The target is ribonuclease 3 from Bacillota: MELGELEAKAGYAFKNRELLLTALTHSSYSNEYSKKRGDIGFNERLEFLGDAVLELVTSQFLFENNPDMPEGSMSKMRAAMVCEPSLAFCARELGLGGFLRLGKGEDMTGGRNRDSILSDAFEALIGAIYLDGGLGEAQQFIHTRALSKLNEARMFKDSKTMLQEITQERFHCMPDYVLLKEEGPAHMRRFTVEVHIAGKPFAVGVGTSKKGAEQEAARKAVKQLQEGSGDHVPEKH

The starting binder is a nanobody, numbered sequentially along its chain: QLQLVESGGGLVQAGGSMRLSCAASRNIILLTMGWHRQAPGKQRELVAKIVWDYTKYADSVKGRFTISRDNTKNTVYLQMNSLKVEDTAVYYCAANDFILKQDYWGQGTQVTVSS

The two are predicted to dock like this:
């Protein structure tokens, strides 16, 4: 894919495209090709710098817009806004995975869609923009391609999506929904669905449609996982 | 566009309790959510707000009212205990999206505390 396409999506055109290329280069690519082409830069140092820039911009944004919020709350909120799943989402919105340079092994094992690789590359891109264009350009990129995208994600998250994110992060698996029964007359149909996490039954939902029952099962599972309970409590109803 | 729908209002005797709910049409995790009230002949006033894990209360309701939220349901609650006649008002759910710099209001729900 051409770098000009990424620059258009990012809203920033690099003066020094070697910075952009370095930001897109995972260490696995550098390790694989360095003997043939000399030392090839990779994105870890840019990620380090980009993390600091992102922290600064996000901290200033929270400070300016939440004058009553104490430091401890701002720190927790900032952590949630710039966590690995959030940055991976932003990277996916940019199509960043398609531009990454990965070693063959990393690519074959799904590295282009791995949250950690996408998150790191997104931070590295911030670092590259900062070095090439300064803080103002990095701030603009963060506002338009990270912060505003988190707001858009808020519009579409439902219980099934939240559960998927939690189970991927904690258990590296997807939830599985099993229809236990469908009963009642057509005008009062009742669906009972059970959600399984890592092969274990976890919660049961009931609804007037399969989707409704799945959302209810997911809602209960998210609540249990957020309360720190991993045990499925049998329902007496 | 964000829609807010209040529920749970009504008539309650002084000393009683009531819980208001506000259902949002989308994710509220990064929004400042709040409850305001307007008594007859008075200006609308902040009752409680919540942003992330931070809450703030009007002095007149501290210790009696609790704001909370359930992000999985996109819903904010106001638990009102030890209600007084002066708590009688229309209660409005409000949201502030400080990323987009927009404010949203619900239609309001009447709370009437009888002596």
């Amino acid at each position: 894919m051409e770098l000009g396409e990424l620059e258009a999506k990012a809203g920033y055109a690099f003066k020094n495209r070697e910075l952009l290329l370095t930001a897109l280069t995972h260490s696995s690519y550098s390790n694989e090709y360095s003997k043939k082409r000399g030392d090839i830069g990779f994105n870890e140092r840019l990620e380090f710098l980009g993390d600091a820039v992102l922290e600064l911009v996000t901290s200033q944004f929270l400070f300016e817009n939440n004058p009553d919020m104490p430091e401890g709350s701002m720190s927790k909120m900032r952590a949630a806004m710039v966590c690995e799943p959030s940055l991976a989402f932003c990277a996916r919105e940019l199509g960043l995975g398609g531009f990454l340079r990965l070693g063959k092994g990393e690519d074959m094992t799904g590295g282009r869609n791995r949250d950690s690789i996408l998150s790191d590359a997104f931070e590295a891109l911030i670092g590259a923009i900062y070095l090439d264009g300064g803080l103002g350009e990095a701030q603009q990129f963060i506002h338009t391609r990270a912060l505003s995208k988190l707001n858009e994600a808020r519009m579409f998250k439902d219980s099934k999506t939240m559960l998927q994110e939690i189970t991927q992060e904690r258990f590296h698996c997807m939830p599985d929904y099993v229809l236990l029964k469908e009963e009642g007359p057509a005008h009062m149909r009742r669906f009972t669905v059970e959600v399984h996490i890592a092969g274990k039954p976890f919660a049961v939902g009931v609804g007037t449609s399969k989707k409704g029952a799945e959302q209810e099962a997911a809602r209960k599972a998210v609540k249990q996982l957020q309360e720190g309970s991993g045990d499925h409590v049998p329902e007496k109803h | 566009q964000l829609q807010l729908v209040e529920s749970g209002g009504g008539l309650v005797q002084a000393g009683g309790s009531m819980r208001l709910s506000c259902a949002a049409s989308r994710n509220i995790i990064l929004l400042t959510m709040g409850w305001h009230r307007q008594a007859p002949g008075k200006q609308r006033e902040l009752v409680a707000k919540i942003v992330w894990d931070y809450t703030k209360y009007a002095d007149s309701v501290k210790g009696r009212f609790t704001i909370s939220r359930d992000n999985t349901k996109n819903t904010v609650y106001l638990q009102m205990n030890s209600l007084k006649v002066e708590d009688t008002a229309v209660y409005y759910c409000a949201a502030n999206d400080f990323i987009l710099k927009q404010d949203y209001w619900g239609q309001g729900t009447q709370v009437t505390v009888s002596s």

All structures and binding outcomes described here are computed predictions, not measurements.

The first round makes the mutation I29E in the binder's CDR1 loop, and predicted affinity increases. The isoleucine has no consistent partner on the target, whereas the glutamate forms a salt bridge with target R154. Pairing a negative side chain with that positive arginine is the likely source of the gain. Elsewhere, binder K56 settles against target D68, and binder I99 against target L150. I29E becomes part of the working design.

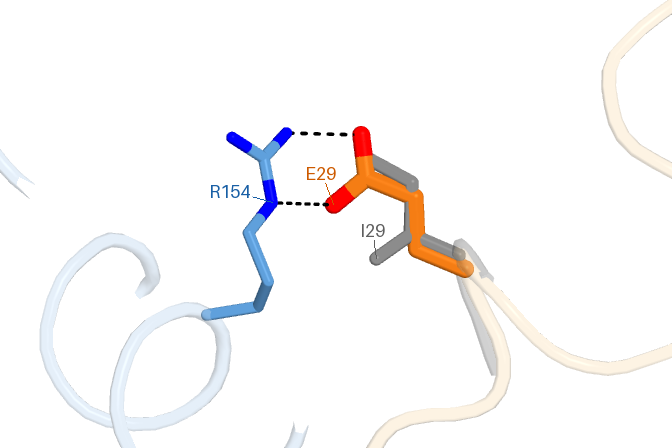
I29E beside target R154, with the old side chain in gray, the new one in orange and the target in blue. In every panel, a dashed line is a polar contact in that particular model; the text counts only contacts that most of the models share.

Next comes V51K in CDR2, and predicted affinity falls. The valine rests against target M69 and M77. Lysine keeps M69 and hydrogen bonds to target N66, but lets go of M77, while nearby binder K56 loses its salt bridge to target D68. A compact, nonpolar side chain seems to suit these methionines better than a long, charged one, so V51 stays.

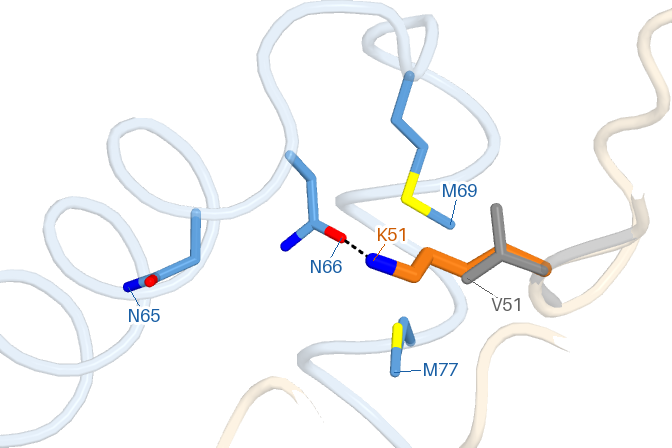
V51K with target N65, N66, M69 and M77, the old binder overlaid on the new pose.

With W52F, also in CDR2, predicted affinity is essentially unchanged. Phenylalanine lies against target K76, M77 and A80 just as tryptophan does, which suggests that the smaller aromatic ring is enough to cover this stretch of helix. The working design keeps W52.

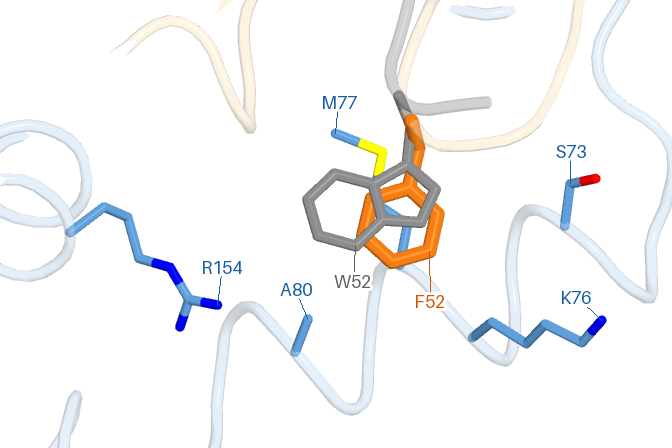
W52F with target S73, K76, M77, A80 and R154.

Back in CDR1, R26Q makes little difference to predicted affinity. The arginine only grazes target N151, and the glutamine finds no lasting contact. The binder shifts on the target, but there was apparently little to lose at this position. The mutation is not kept.

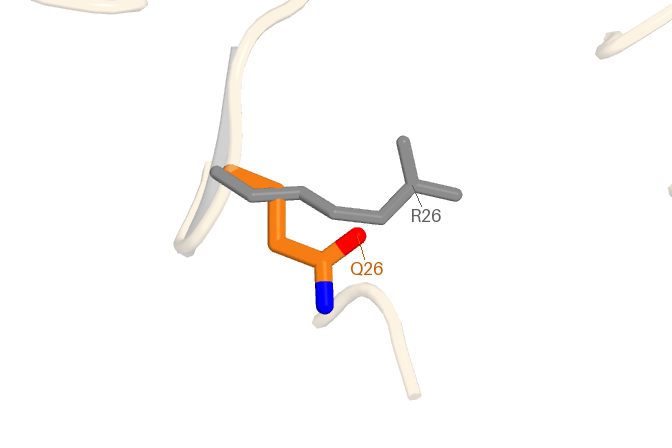
R26Q with the old binder overlaid on the new pose and no target residue near enough to draw.

At the same position, R26L leaves predicted affinity about where it was. In place of the arginine's glancing touch on target N151, leucine makes a nonpolar contact with target M155. Meanwhile binder I99 comes away from target L150, so the gain and the loss may cancel. R26 remains.

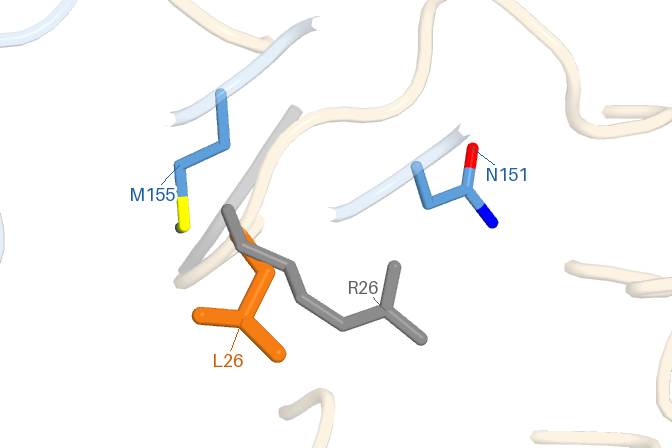
R26L with target N151 and M155.

The next round combines R26P/E29K in CDR1, and predicted affinity falls sharply. Neither new residue holds a contact with the target, and the salt bridge to target R154 is gone. The binder moves, separating its L30 from target L150 and its I99 from target L147, although its L100 now meets target N151. Lysine may be repelled by the arginine that glutamate attracted, and proline may constrain the loop, but this round cannot separate the two effects. Both mutations are dropped.

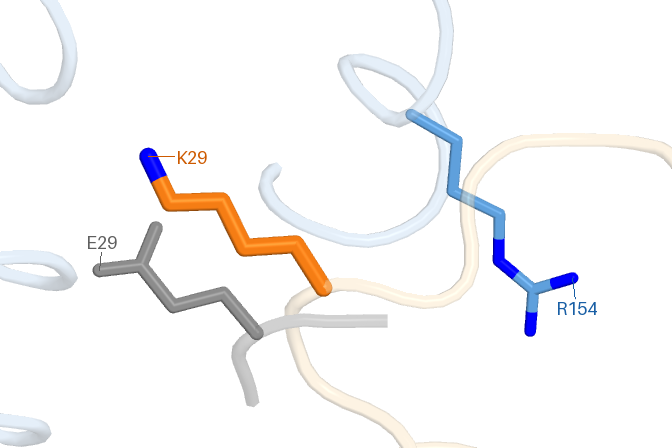
The E29K mutation with target R154.

In CDR3, F98L is computed to be unfavorable. The phenylalanine spreads across target F61, L62, N65, N66 and M77, while leucine reaches only N65. Both side chains are hydrophobic, so the size and flat face of the ring are probably what this patch rewards. The working design holds on to F98.

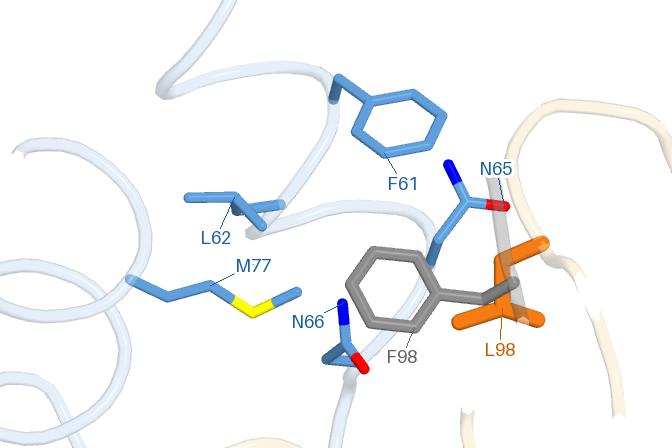
F98L with target F61, L62, N65, N66 and M77.

When E29G removes the side chain at binder position 29, predicted affinity decreases. The salt bridge to target R154 disappears and the binder shifts, with its neighboring L30 also losing touch with that arginine. Glycine may loosen the loop as well. Still, isoleucine and glycine both fare worse than glutamate, which points to the charge pair as the useful feature. E29 stays.

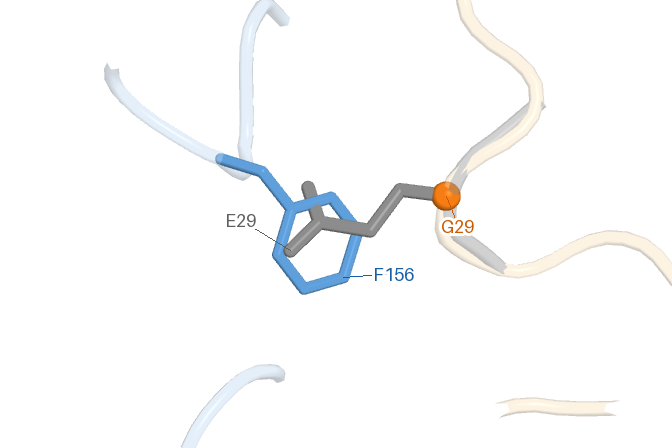
E29G with target F156, the old binder overlaid on the new pose.

Two CDR3 neighbors change together in I99A/L100R, and predicted affinity rises. Alanine keeps the isoleucine's contacts with target F61 and L147 but gives up L150. Where leucine simply leans on target S148, arginine also hydrogen bonds to that residue's backbone and forms a salt bridge with target E152.

The binder repositions too. Its L30 backbone and L31 engage target N151, while its D97 loses a hydrogen bond to N151 and its F98 leaves target L62 and N66. The arginine's polar contacts could explain the gain, as could a better fit around the smaller alanine, and neither mutation is tested alone. Both enter the working design.

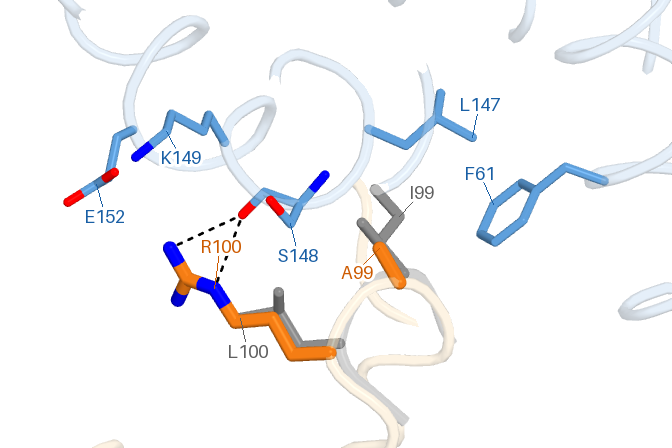
I99A/L100R with target F61, L147, S148, K149 and E152, the old binder overlaid on the new pose.

N27Y, in CDR1, is computed to be favorable. The asparagine only brushes target N151, R154 and M155. Tyrosine lies against target R154, M155 and M162, and its backbone hydrogen bonds to N151. A broad ring plausibly makes better use of the methionines and the arginine's long side chain than a small amide can. As the binder adjusts, its E29 backbone also bonds to target N151, and its framework residue T72 meets target E165. Y27 is carried forward.

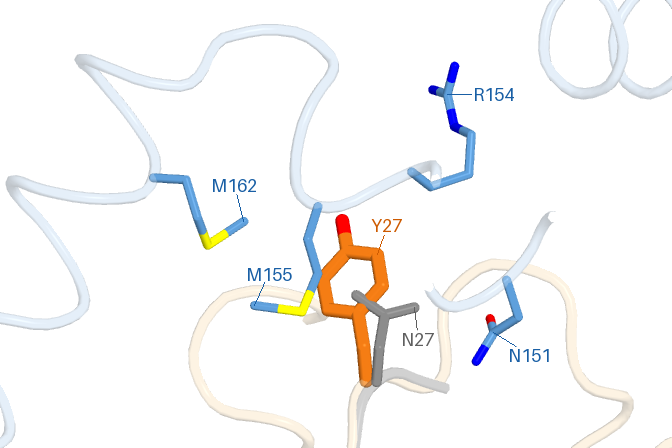
N27Y with target N151, R154, M155 and M162, the old binder overlaid on the new pose.

Further along CDR1 comes L30D, and predicted affinity falls steeply. The leucine nestles among target M77, M81, L150, N151 and R154, with a backbone hydrogen bond to N151. With aspartate, the binder cannot be placed reliably on the target, so there are no new contacts to inspect. A likely cause is the cost of burying a charge in a largely nonpolar hollow. L30 is retained.

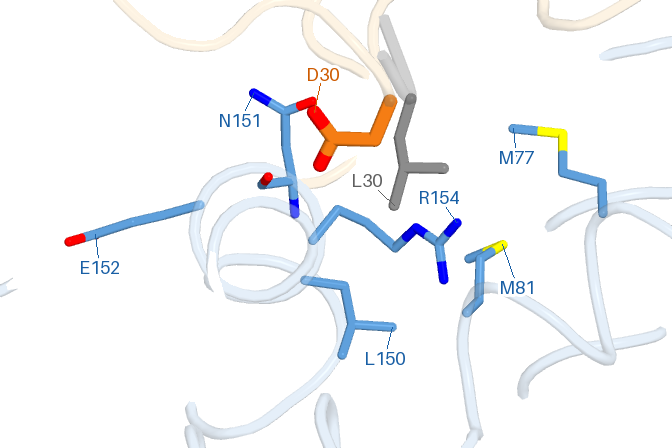
L30D with target M77, M81, L150, N151, E152 and R154, the variant overlaid on the earlier design's pose.

L30N puts a neutral amide in the same place, and predicted affinity again decreases by a wide margin. Once more, no dependable binding arrangement emerges. Asparagine is close to leucine in size and carries no charge, so charge alone cannot explain both results. The shared problem is more probably the loss of leucine's hydrophobic fit against target M77, M81 and L150. The working design is unchanged.

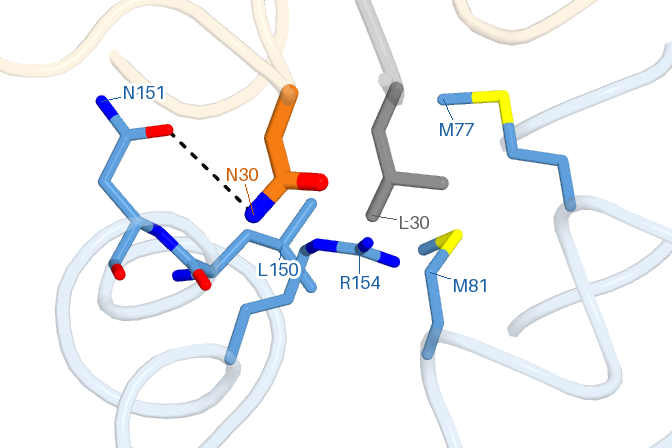
L30N with target M77, M81, L150, N151 and R154.

With the CDR2 pair W52F/K56N, predicted affinity holds roughly steady. Phenylalanine preserves the contacts with target K76, M77 and A80, and asparagine replaces the lysine's salt bridge to target D68 with a hydrogen bond. Binder Y54 gains its own hydrogen bond to D68, while binder V51 parts from target M69 and binder D53 loses its hydrogen bond to target S73. These exchanges may balance out. Neither mutation is adopted.

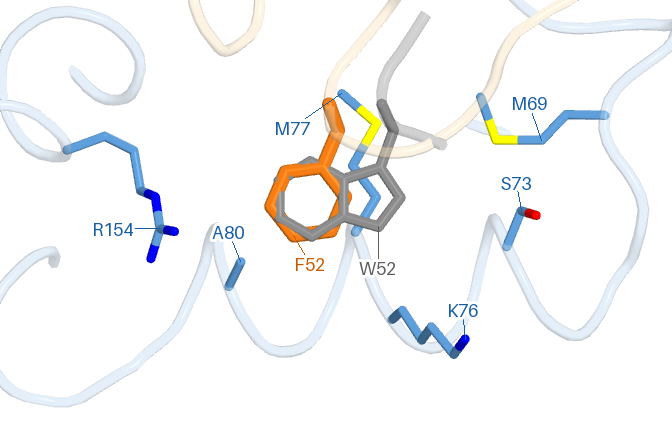
The W52F mutation of the pair, with target M69, S73, K76, M77, A80 and R154.

Tried alone on the current working design, W52F again brings no appreciable change in predicted affinity. Either ring covers target K76, M77 and A80. Set beside the previous round, this suggests that K56N is also close to neutral, at least alongside F52. W52 stays.

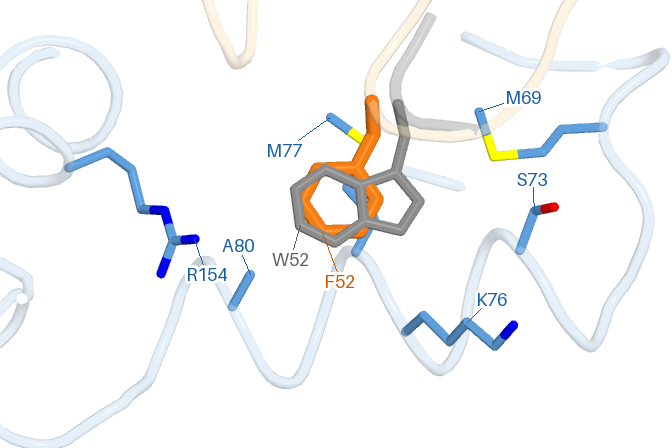
W52F alone, with target M69, S73, K76, M77, A80 and R154.

The best design overall carries N27Y/I29E/I99A/L100R. Its predicted affinity rises far above that of the starting nanobody, and its interface is modelled with confidence.

Its sequence is: QLQLVESGGGLVQAGGSMRLSCAASRYIELLTMGWHRQAPGKQRELVAKIVWDYTKYADSVKGRFTISRDNTKNTVYLQMNSLKVEDTAVYYCAANDFARKQDYWGQGTQVTVSS

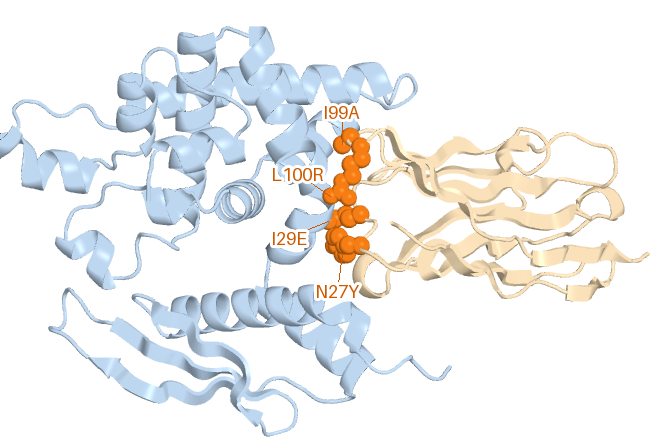
The whole final complex, with the target in pale blue, the binder in pale orange and the side chains that differ from the start as orange spheres.

Against this target, the predictions favor a hydrophobic center supported by well-matched polar contacts. In the binder's CDR1, that means leucine at position 30 against target M77, M81 and L150, glutamate at 29 to pair with target R154, and tyrosine at 27 to cover target M155 and M162. The backbone at all three positions hydrogen bonds to target N151, so the loop's shape probably matters too.

In CDR3, the predictions favor an aromatic ring at binder position 98 against target F61 and N65, along with the combination of a small alanine at 99 and an arginine at 100 that reaches the backbone of target S148. The arginine's salt bridge to target E152 does not persist in the final model. In CDR2, they favor a compact nonpolar residue at 51 and accept either tryptophan or phenylalanine at 52. Binder D53, Y54 and K56 complete the contact around target D68 to S73, with some apparent freedom at 56.

Binder position 26, at the edge of the interface, tolerates glutamine or leucine without predicted benefit. The changes to avoid are lysine at 51, trimming the ring at 98 to leucine and removing the acid at 29, and the largest predicted losses come from the R26P/E29K pair and from a small polar or acidic side chain at 30.